# Substitutions in a minibinder against a bacterial DUF4160 domain-containing protein

Target, a DUF4160 domain-containing protein or one domain of it: MPTLLIQEGFKFFFYANEHEPKHIHVMKGGNFAKIELATLRVINNYMKPKEINQVISIIELHKNEFERKWDEYFSHR

Starting binder: SQAEQEARDEVSVRPLAVKVRQEAREQGVSPLSAGREMRRIVMGATPDPGSPDSAREARIFRRLLRRLEREAQ

Structure prediction before any mutation:
Amino acid sequence: MPTLLIQEGFKFFFYANEHEPKHIHVMKGGNFAKIELATLRVINNYMKPKEINQVISIIELHKNEFERKWDEYFSHR
Amino acid sequence: SQAEQEARDEVSVRPLAVKVRQEAREQGVSPLSAGREMRRIVMGATPDPGSPDSAREARIFRRLLRRLEREAQ
């Protein structure tokens, strides 16, 4: 699966086989996080505090696009 | 320094190995296979390979995969 978005050095992506609830993986410089899309709940956080705040802001701007891509990739399975 | 950089890189390798093992269990594949997939996705999307972030990612994945390869033996 390709990276969905690269912004401010953050790479947002899905793995090949994802399961509900809808979520997105993010990495920058080897630090990573996993965020639930519907709630913006941070499931795993290994990013610096400032970085996770930036990540959530970016996700908010792209939430509908990420959820649409999730459905495109995984709902036809 | 190189020693300080290696220490900082190792801080990321440990939790990344935990995440990769969790993803492997969820996907029904080996940890090594899951780690290789994550590297392909992240490194395949590198728009600025000369950046400090990209260089660090490459070092971290190299160490992660070396660790996972040893564990598979």
């Amino acid at each position: 699966m390709p990276t969905l978005l690269i912004q401010e050095g953050f790479k947002f992506f899905f793995y090949a086989n994802e399961h509900e609830p809808k979520h997105i993986h993010v990495m920058k410089g080897g630090n990573f996080a996993k965020i639930e899309l519907a709630t913006l709940r941070v499931i795993n956080n290994y990013m610096k505090p400032k970085e996770i705040n930036q990540v959530i802001s970016i996700i908010e701007l792209h939430k509908n696009e990420f959820e649409r891509k999730w459905d495109e990739y995984f709902s036809h399975r | 320094s190189q020693a300080e950089q290696e220490a900082r890189d190792e801080v990321s390798v440990r939790p990344l190995a935990v995440k990769v093992r969790q993803e492997a269990r969820e996907q029904g594949v080996s940890p090594l296979s899951a780690g290789r997939e994550m590297r392909r996705i992240v490194m395949g999307a590198t728009p600025d390979p000369g950046s400090p972030d990209s260089a660090r990612e490459a070092r971290i994945f190299r160490r992660l995969l070396r660790r996972l390869e040893r564990e598979a033996q």

All structures and changes in binding described here are predicted, and none is measured.

## Round 1: Asp53Glu

What happens when the binder's Asp53, in helix 3, grows by one carbon?

The variant is predicted to bind worse, so the starting design remains the incumbent. Aspartate rests against target Lys28 and Gly29, whereas glutamate keeps only Lys28. The backbone of binder Val42 also loses its hydrogen bond to target Lys11. With charge unchanged, the shorter side chain probably fits better.

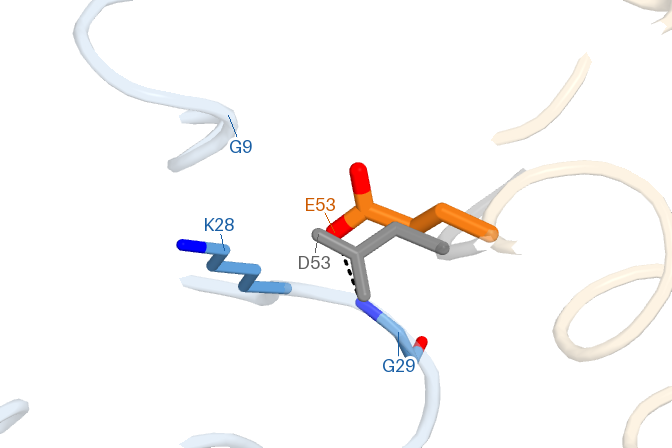
Asp53Glu near target Lys28 and Gly29, with the old side chain gray, the new one orange and target residues blue. Dashes in these pictures mark polar contacts in a single prediction; the text follows the consensus of the predictions, so the two can differ.

## Round 2: Lys19Tyr

How does an aromatic ring compare with lysine in helix 1?

Tyrosine comes out ahead in the prediction and joins the incumbent. Like lysine, it hydrogen-bonds to target His25 and touches Phe32, but it also reaches target Lys34 and Asn44. The ring plausibly covers more surface while removing a positive charge near Lys34. Elsewhere, binder Met38 and Arg56 gain contacts, while Pro15 loses target Phe32.

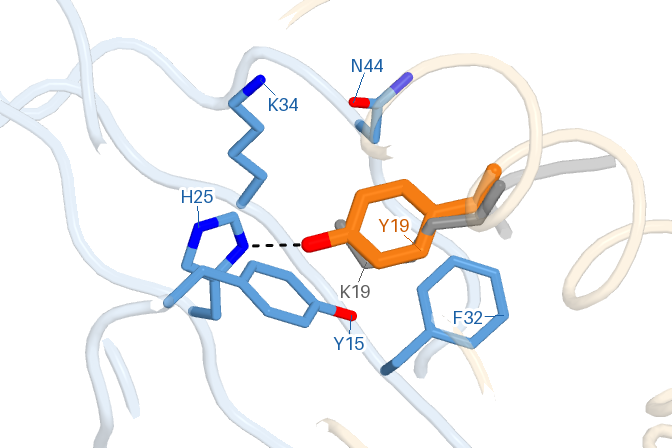
Lys19Tyr with target His25, Phe32, Lys34 and Asn44.

## Round 3: Ala34Ser

What does adding a hydroxyl to this helix 2 alanine do?

It is predicted to be very harmful. Binder Ala34 only grazes target Tyr15, and the serine variant cannot be placed reliably on the target. A polar group may be unwelcome here, but no dependable contacts establish the cause.

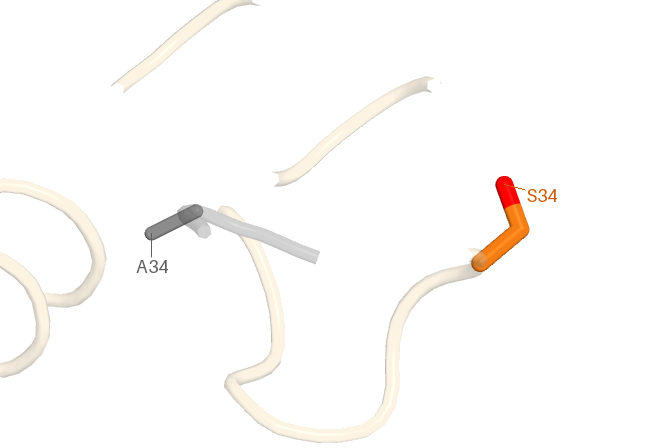
Ala34Ser overlaid on the earlier design's pose, with no target residue close enough to draw.

## Round 4: Glu23Gln + Ser33Glu

What if helix 1 loses a negative charge and helix 2 acquires one?

The pair is predicted to bind better, and both substitutions are carried forward. Binder Glu23 forms a salt bridge with target Lys34 but sits near the negative Glu18. Glutamine gives up the bridge, keeps target Tyr15 and adds His25, while binder Gln27 gains a hydrogen bond to the target's Asn17 backbone. Position 33 makes no lasting contact either way. Relief of repulsion is plausible, though neither substitution is tested alone.

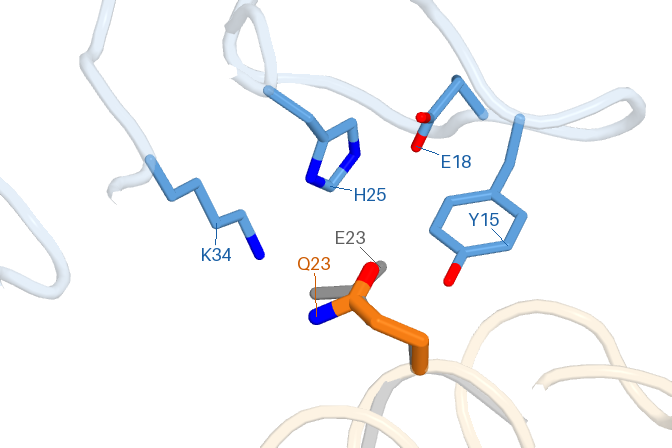
Glu23Gln with target Tyr15, Glu18, His25 and Lys34.

## Round 5: Tyr19Thr + Glu57Leu

How do threonine in helix 1 and leucine in helix 3 fare together?

They come out far behind in the prediction. Thr19 retains target Phe32 but loses His25, Lys34 and Asn44. Leu57 cannot reproduce glutamate's salt bridge to target Lys11 or its hydrogen bond to the Gly29 backbone. Both sites lose polar interactions, so either could be responsible.

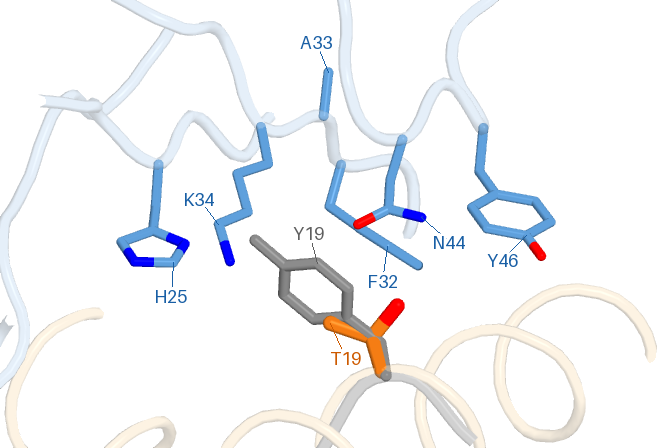
Tyr19Thr with target His25, Phe32, Lys34 and Asn44.

## Round 6: Thr46Asp

What is the effect of an acid in the loop after helix 2?

Predicted binding is about the same, and the incumbent stays. Threonine's hydrogen bond to target Lys11 becomes a salt bridge. The cost of stripping water from a carboxylate may offset the added attraction.

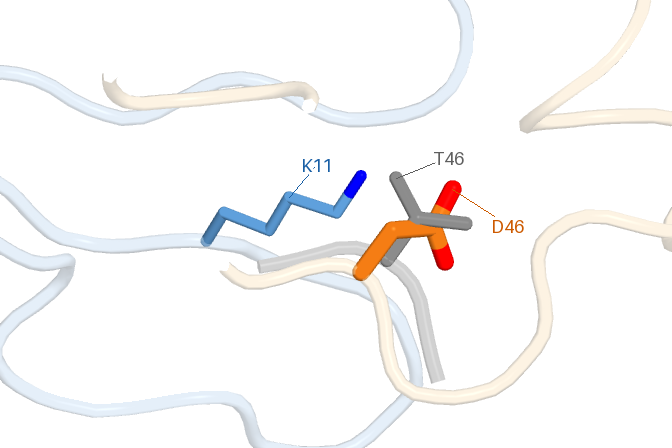
Thr46Asp with target Lys11.

## Round 7: Thr46Ser

And what about serine at the same loop position?

It is predicted to be harmless but no improvement, so threonine remains. Both hydroxyl-bearing residues hydrogen-bond to target Lys11, suggesting that threonine's methyl group contributes little.

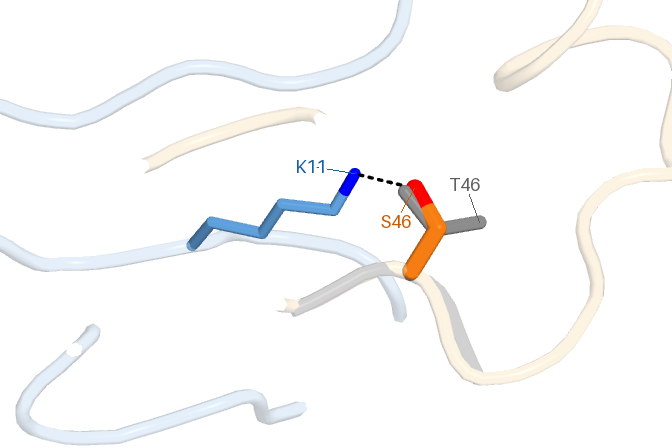
Thr46Ser with target Lys11.

## Round 8: Pro15Ala

What follows from replacing the proline in helix 1 with alanine?

This variant is expected to be a stronger binder and becomes the incumbent. Proline touches only target Tyr46 at this stage, while alanine meets both Tyr46 and Phe32. Alanine also restores a backbone NH, which may let a more regular helix settle against these rings.

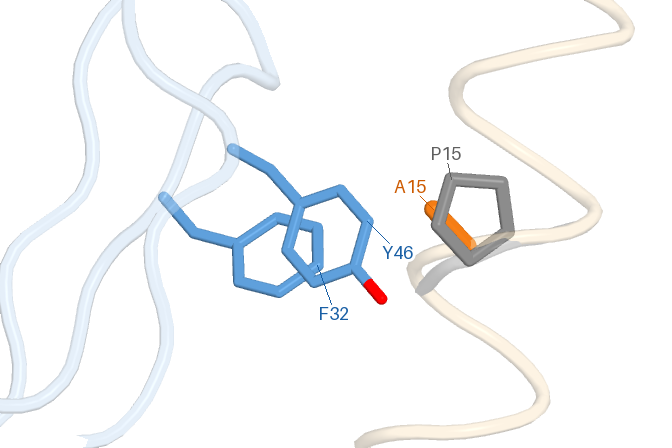
Pro15Ala with target Phe32 and Tyr46.

## Round 9: Leu16Phe

How does a larger hydrophobic residue do one position further along?

Phenylalanine is predicted to bind much worse. Both residues lie against target Met27 and Phe32, so the contacts do not explain the drop. The rigid ring may fit poorly in a space that accommodates leucine.

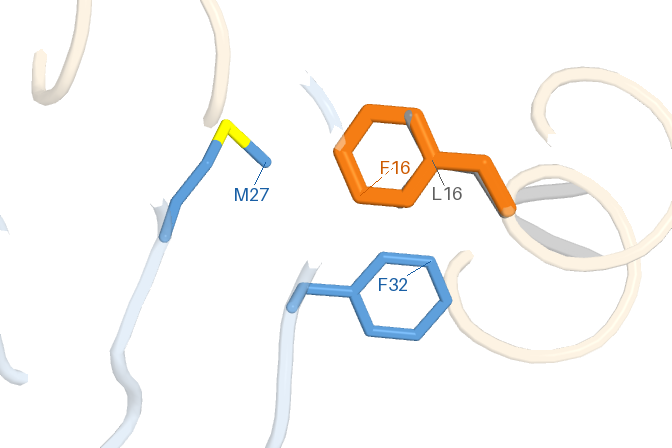
Leu16Phe with target Met27 and Phe32.

## Round 10: Met38Ile

What happens when this methionine in helix 2 becomes a branched residue?

The design falls far behind in the prediction. Methionine spans target Phe13 and Tyr15, but isoleucine reaches only Tyr15. Binder Leu16, Tyr19 and Glu26 lose contacts too. A long, flexible chain probably follows the two rings better than one that branches near the backbone.

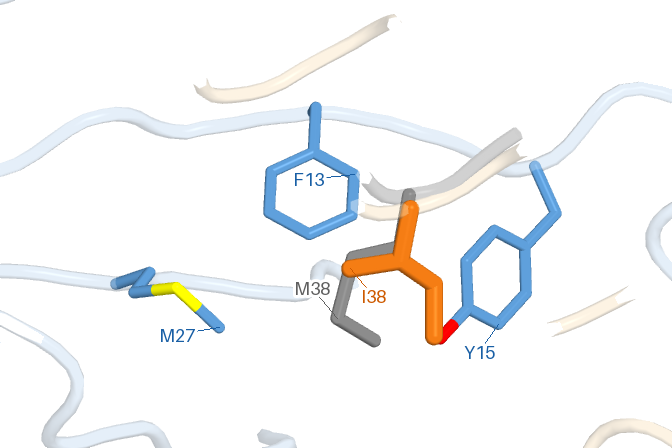
Met38Ile with target Phe13, Tyr15 and Met27.

## Round 11: Ser12Ile

How does isoleucine compare with a small polar residue in helix 1?

The two come out about level in the prediction, and serine stays. Serine skims target Gly30, Asn31 and Phe32, whereas isoleucine leans on Tyr46. A new hydrophobic contact does not necessarily improve predicted binding.

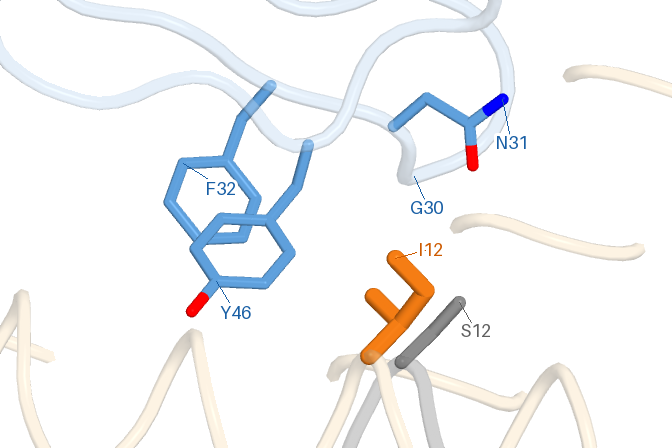
Ser12Ile with target Gly30, Asn31, Phe32 and Tyr46.

## Round 12: Glu57Thr

What if this helix 3 glutamate becomes short and neutral?

A weaker binder is expected. Threonine hydrogen-bonds to the target backbone at Gly29 and Gly30, but glutamate's salt bridge to Lys11 is gone. Leucine also loses that bridge in round 5, which suggests that the charge matters here.

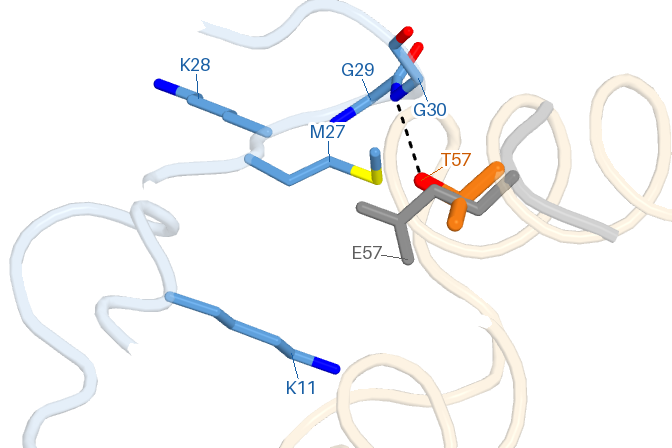
Glu57Thr with target Lys11, Gly29 and Gly30.

## Round 13: Gln27His

What does histidine do near the end of helix 1?

It leaves predicted binding essentially unchanged and is not kept. Like glutamine, it touches target Tyr15 and hydrogen-bonds to the Asn17 backbone. It trades close contact with Asn17 for a hydrogen bond to target Glu18, apparently an even exchange.

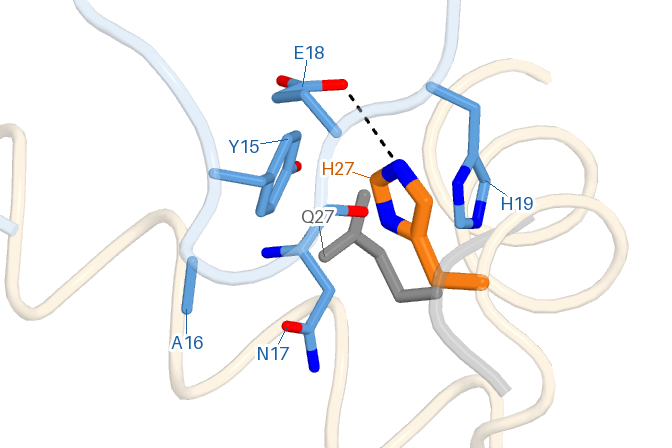
Gln27His with target Tyr15, Asn17 and Glu18.

## Round 14: Tyr19Glu + Asp53Leu

How does the binder respond to an acid in helix 1 together with leucine in helix 3?

It is predicted to bind far worse. Glu19 keeps target Phe32 and forms a salt bridge with Lys34, but loses His25 and Asn44. Leu53 lets go of target Lys28 and Gly29. The new bridge seemingly cannot repay these losses, although the two substitutions' effects cannot be separated.

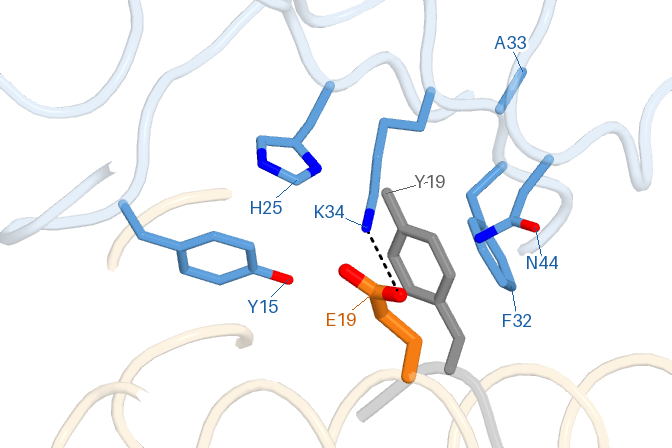
Tyr19Glu with target His25, Phe32, Lys34 and Asn44.

## Round 15: Gln27Asp + Arg40Glu

What comes of placing new acids in helices 1 and 2?

The pair roughly ties with the incumbent in the prediction, and neither is retained. Asp27 loses target Tyr15 and Asn17 and sits near the like-charged Glu18, while position 40 holds no regular contact before or after. New hydrogen bonds may compensate, from binder Tyr19 to the target's Ala33 backbone and from binder Gln23 to target Glu18.

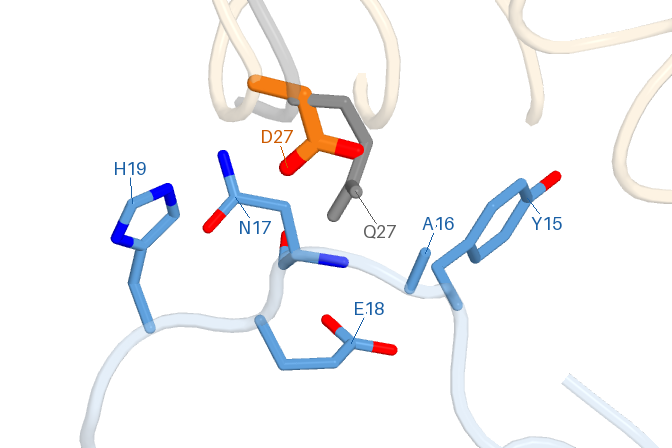
Gln27Asp with target Tyr15, Asn17 and Glu18.

## Round 16: Gln27Asn

What about a shorter amide at position 27?

It is predicted to bind about equally well, so glutamine stays. Asparagine keeps both the packing and the backbone hydrogen bond at target Asn17 but loses Tyr15, while binder Gln23 regains target His25. This position appears tolerant of different polar residues.

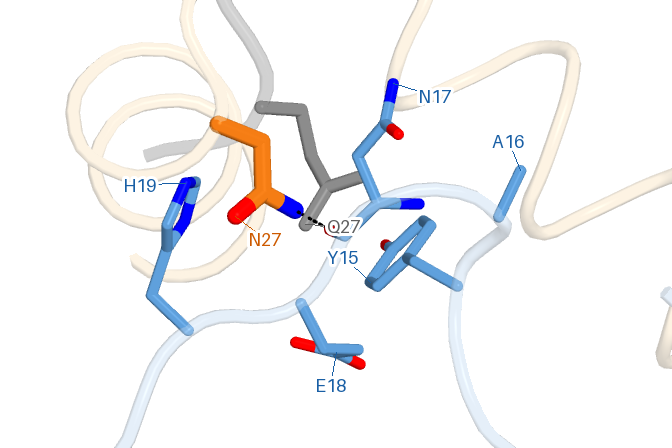
Gln27Asn with target Tyr15, Asn17 and Glu18.

## Round 17: Glu26Gly

What happens when this helix 1 side chain is removed?

The substitution is predicted to be neutral and is not adopted. The salt bridge to target Lys34 disappears, but the hydrogen bond to target His19 survives because it uses the binder's backbone. The bridge may be worth little, or a new hydrogen bond from binder Gln23 to target Glu18 may replace it.

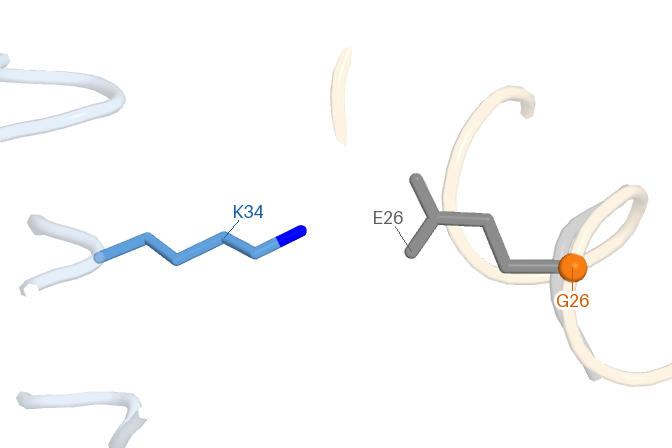
Glu26Gly with target Lys34.

## Round 18: Ala72Glu

What does a negative charge near the binder's C-terminus do?

Predicted binding hardly moves, and alanine remains. Neither residue engages the target consistently from this end of helix 3, which probably explains the indifference.

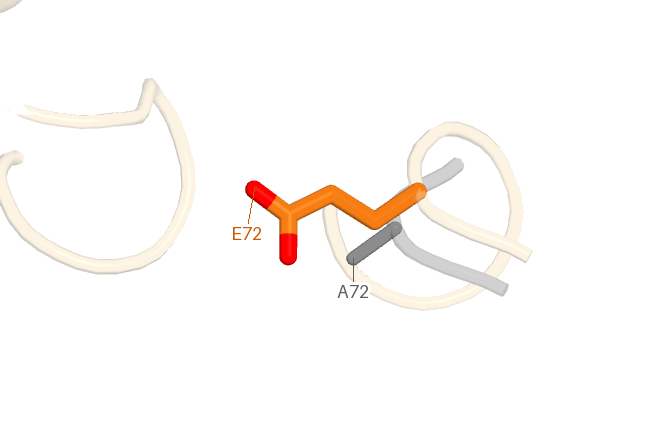
Ala72Glu, with no target residue close enough to draw.

## Round 19: Val42Tyr

How does tyrosine fare in place of this helix 2 valine?

The variant is expected to be a much weaker binder. Tyrosine preserves valine's contacts with target Lys11, Phe13 and Met27, adding packing against Lys11 and a hydrogen bond to the Met27 backbone. However, binder Arg56 loses its packing against target Gly29 and its hydrogen bond to Asn31. The bulky ring may disturb how helix 3 sits.

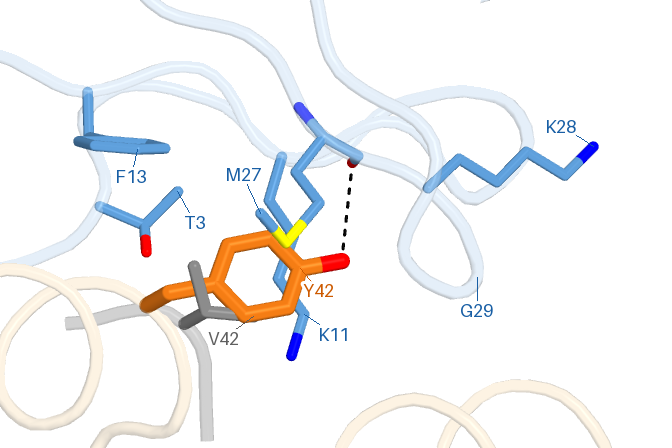
Val42Tyr with target Lys11, Phe13, Met27 and Gly29.

## Pro15Ala + Lys19Tyr + Glu23Gln + Ser33Glu

The best design is the incumbent from round 8, which carries these four substitutions and is predicted to bind far better than the start. Its interface is modelled with confidence.

Final binder: SQAEQEARDEVSVRALAVYVRQQAREQGVSPLEAGREMRRIVMGATPDPGSPDSAREARIFRRLLRRLEREAQ

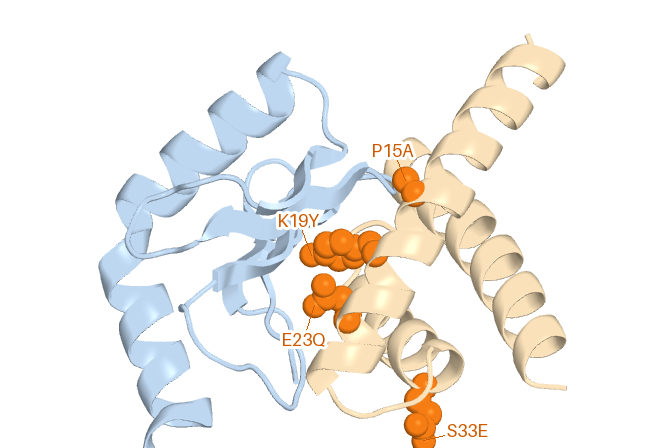
The final complex, with the target pale blue, the binder pale orange and side chains that differ from the start as orange spheres.

## What this target wants from a binder

Along helix 1, the predictions favor alanine at 15, leucine at 16 and tyrosine at 19, all gathered around target Phe32, with the tyrosine also hydrogen-bonding to His25. A neutral amide at binder position 23 appears suitable near target Glu18, though its evidence is shared with Ser33Glu.

In helix 2, they favor a small alanine at 34, a flexible methionine at 38 and a compact valine at 42 against the target's Phe13, Tyr15 and Met27 surface. In helix 3, they favor a short aspartate at 53 beside target Lys28 and Gly29, and a glutamate at 57 paired with target Lys11. Binder positions 12, 26, 27, 46 and 72 tolerate the alternatives tried.

The predictions argue against aromatic bulk at 16 or 42, serine at 34, isoleucine at 38 and loss of the charge at 57. On this target, a side chain's fit appears to count for more than the extra contacts it makes.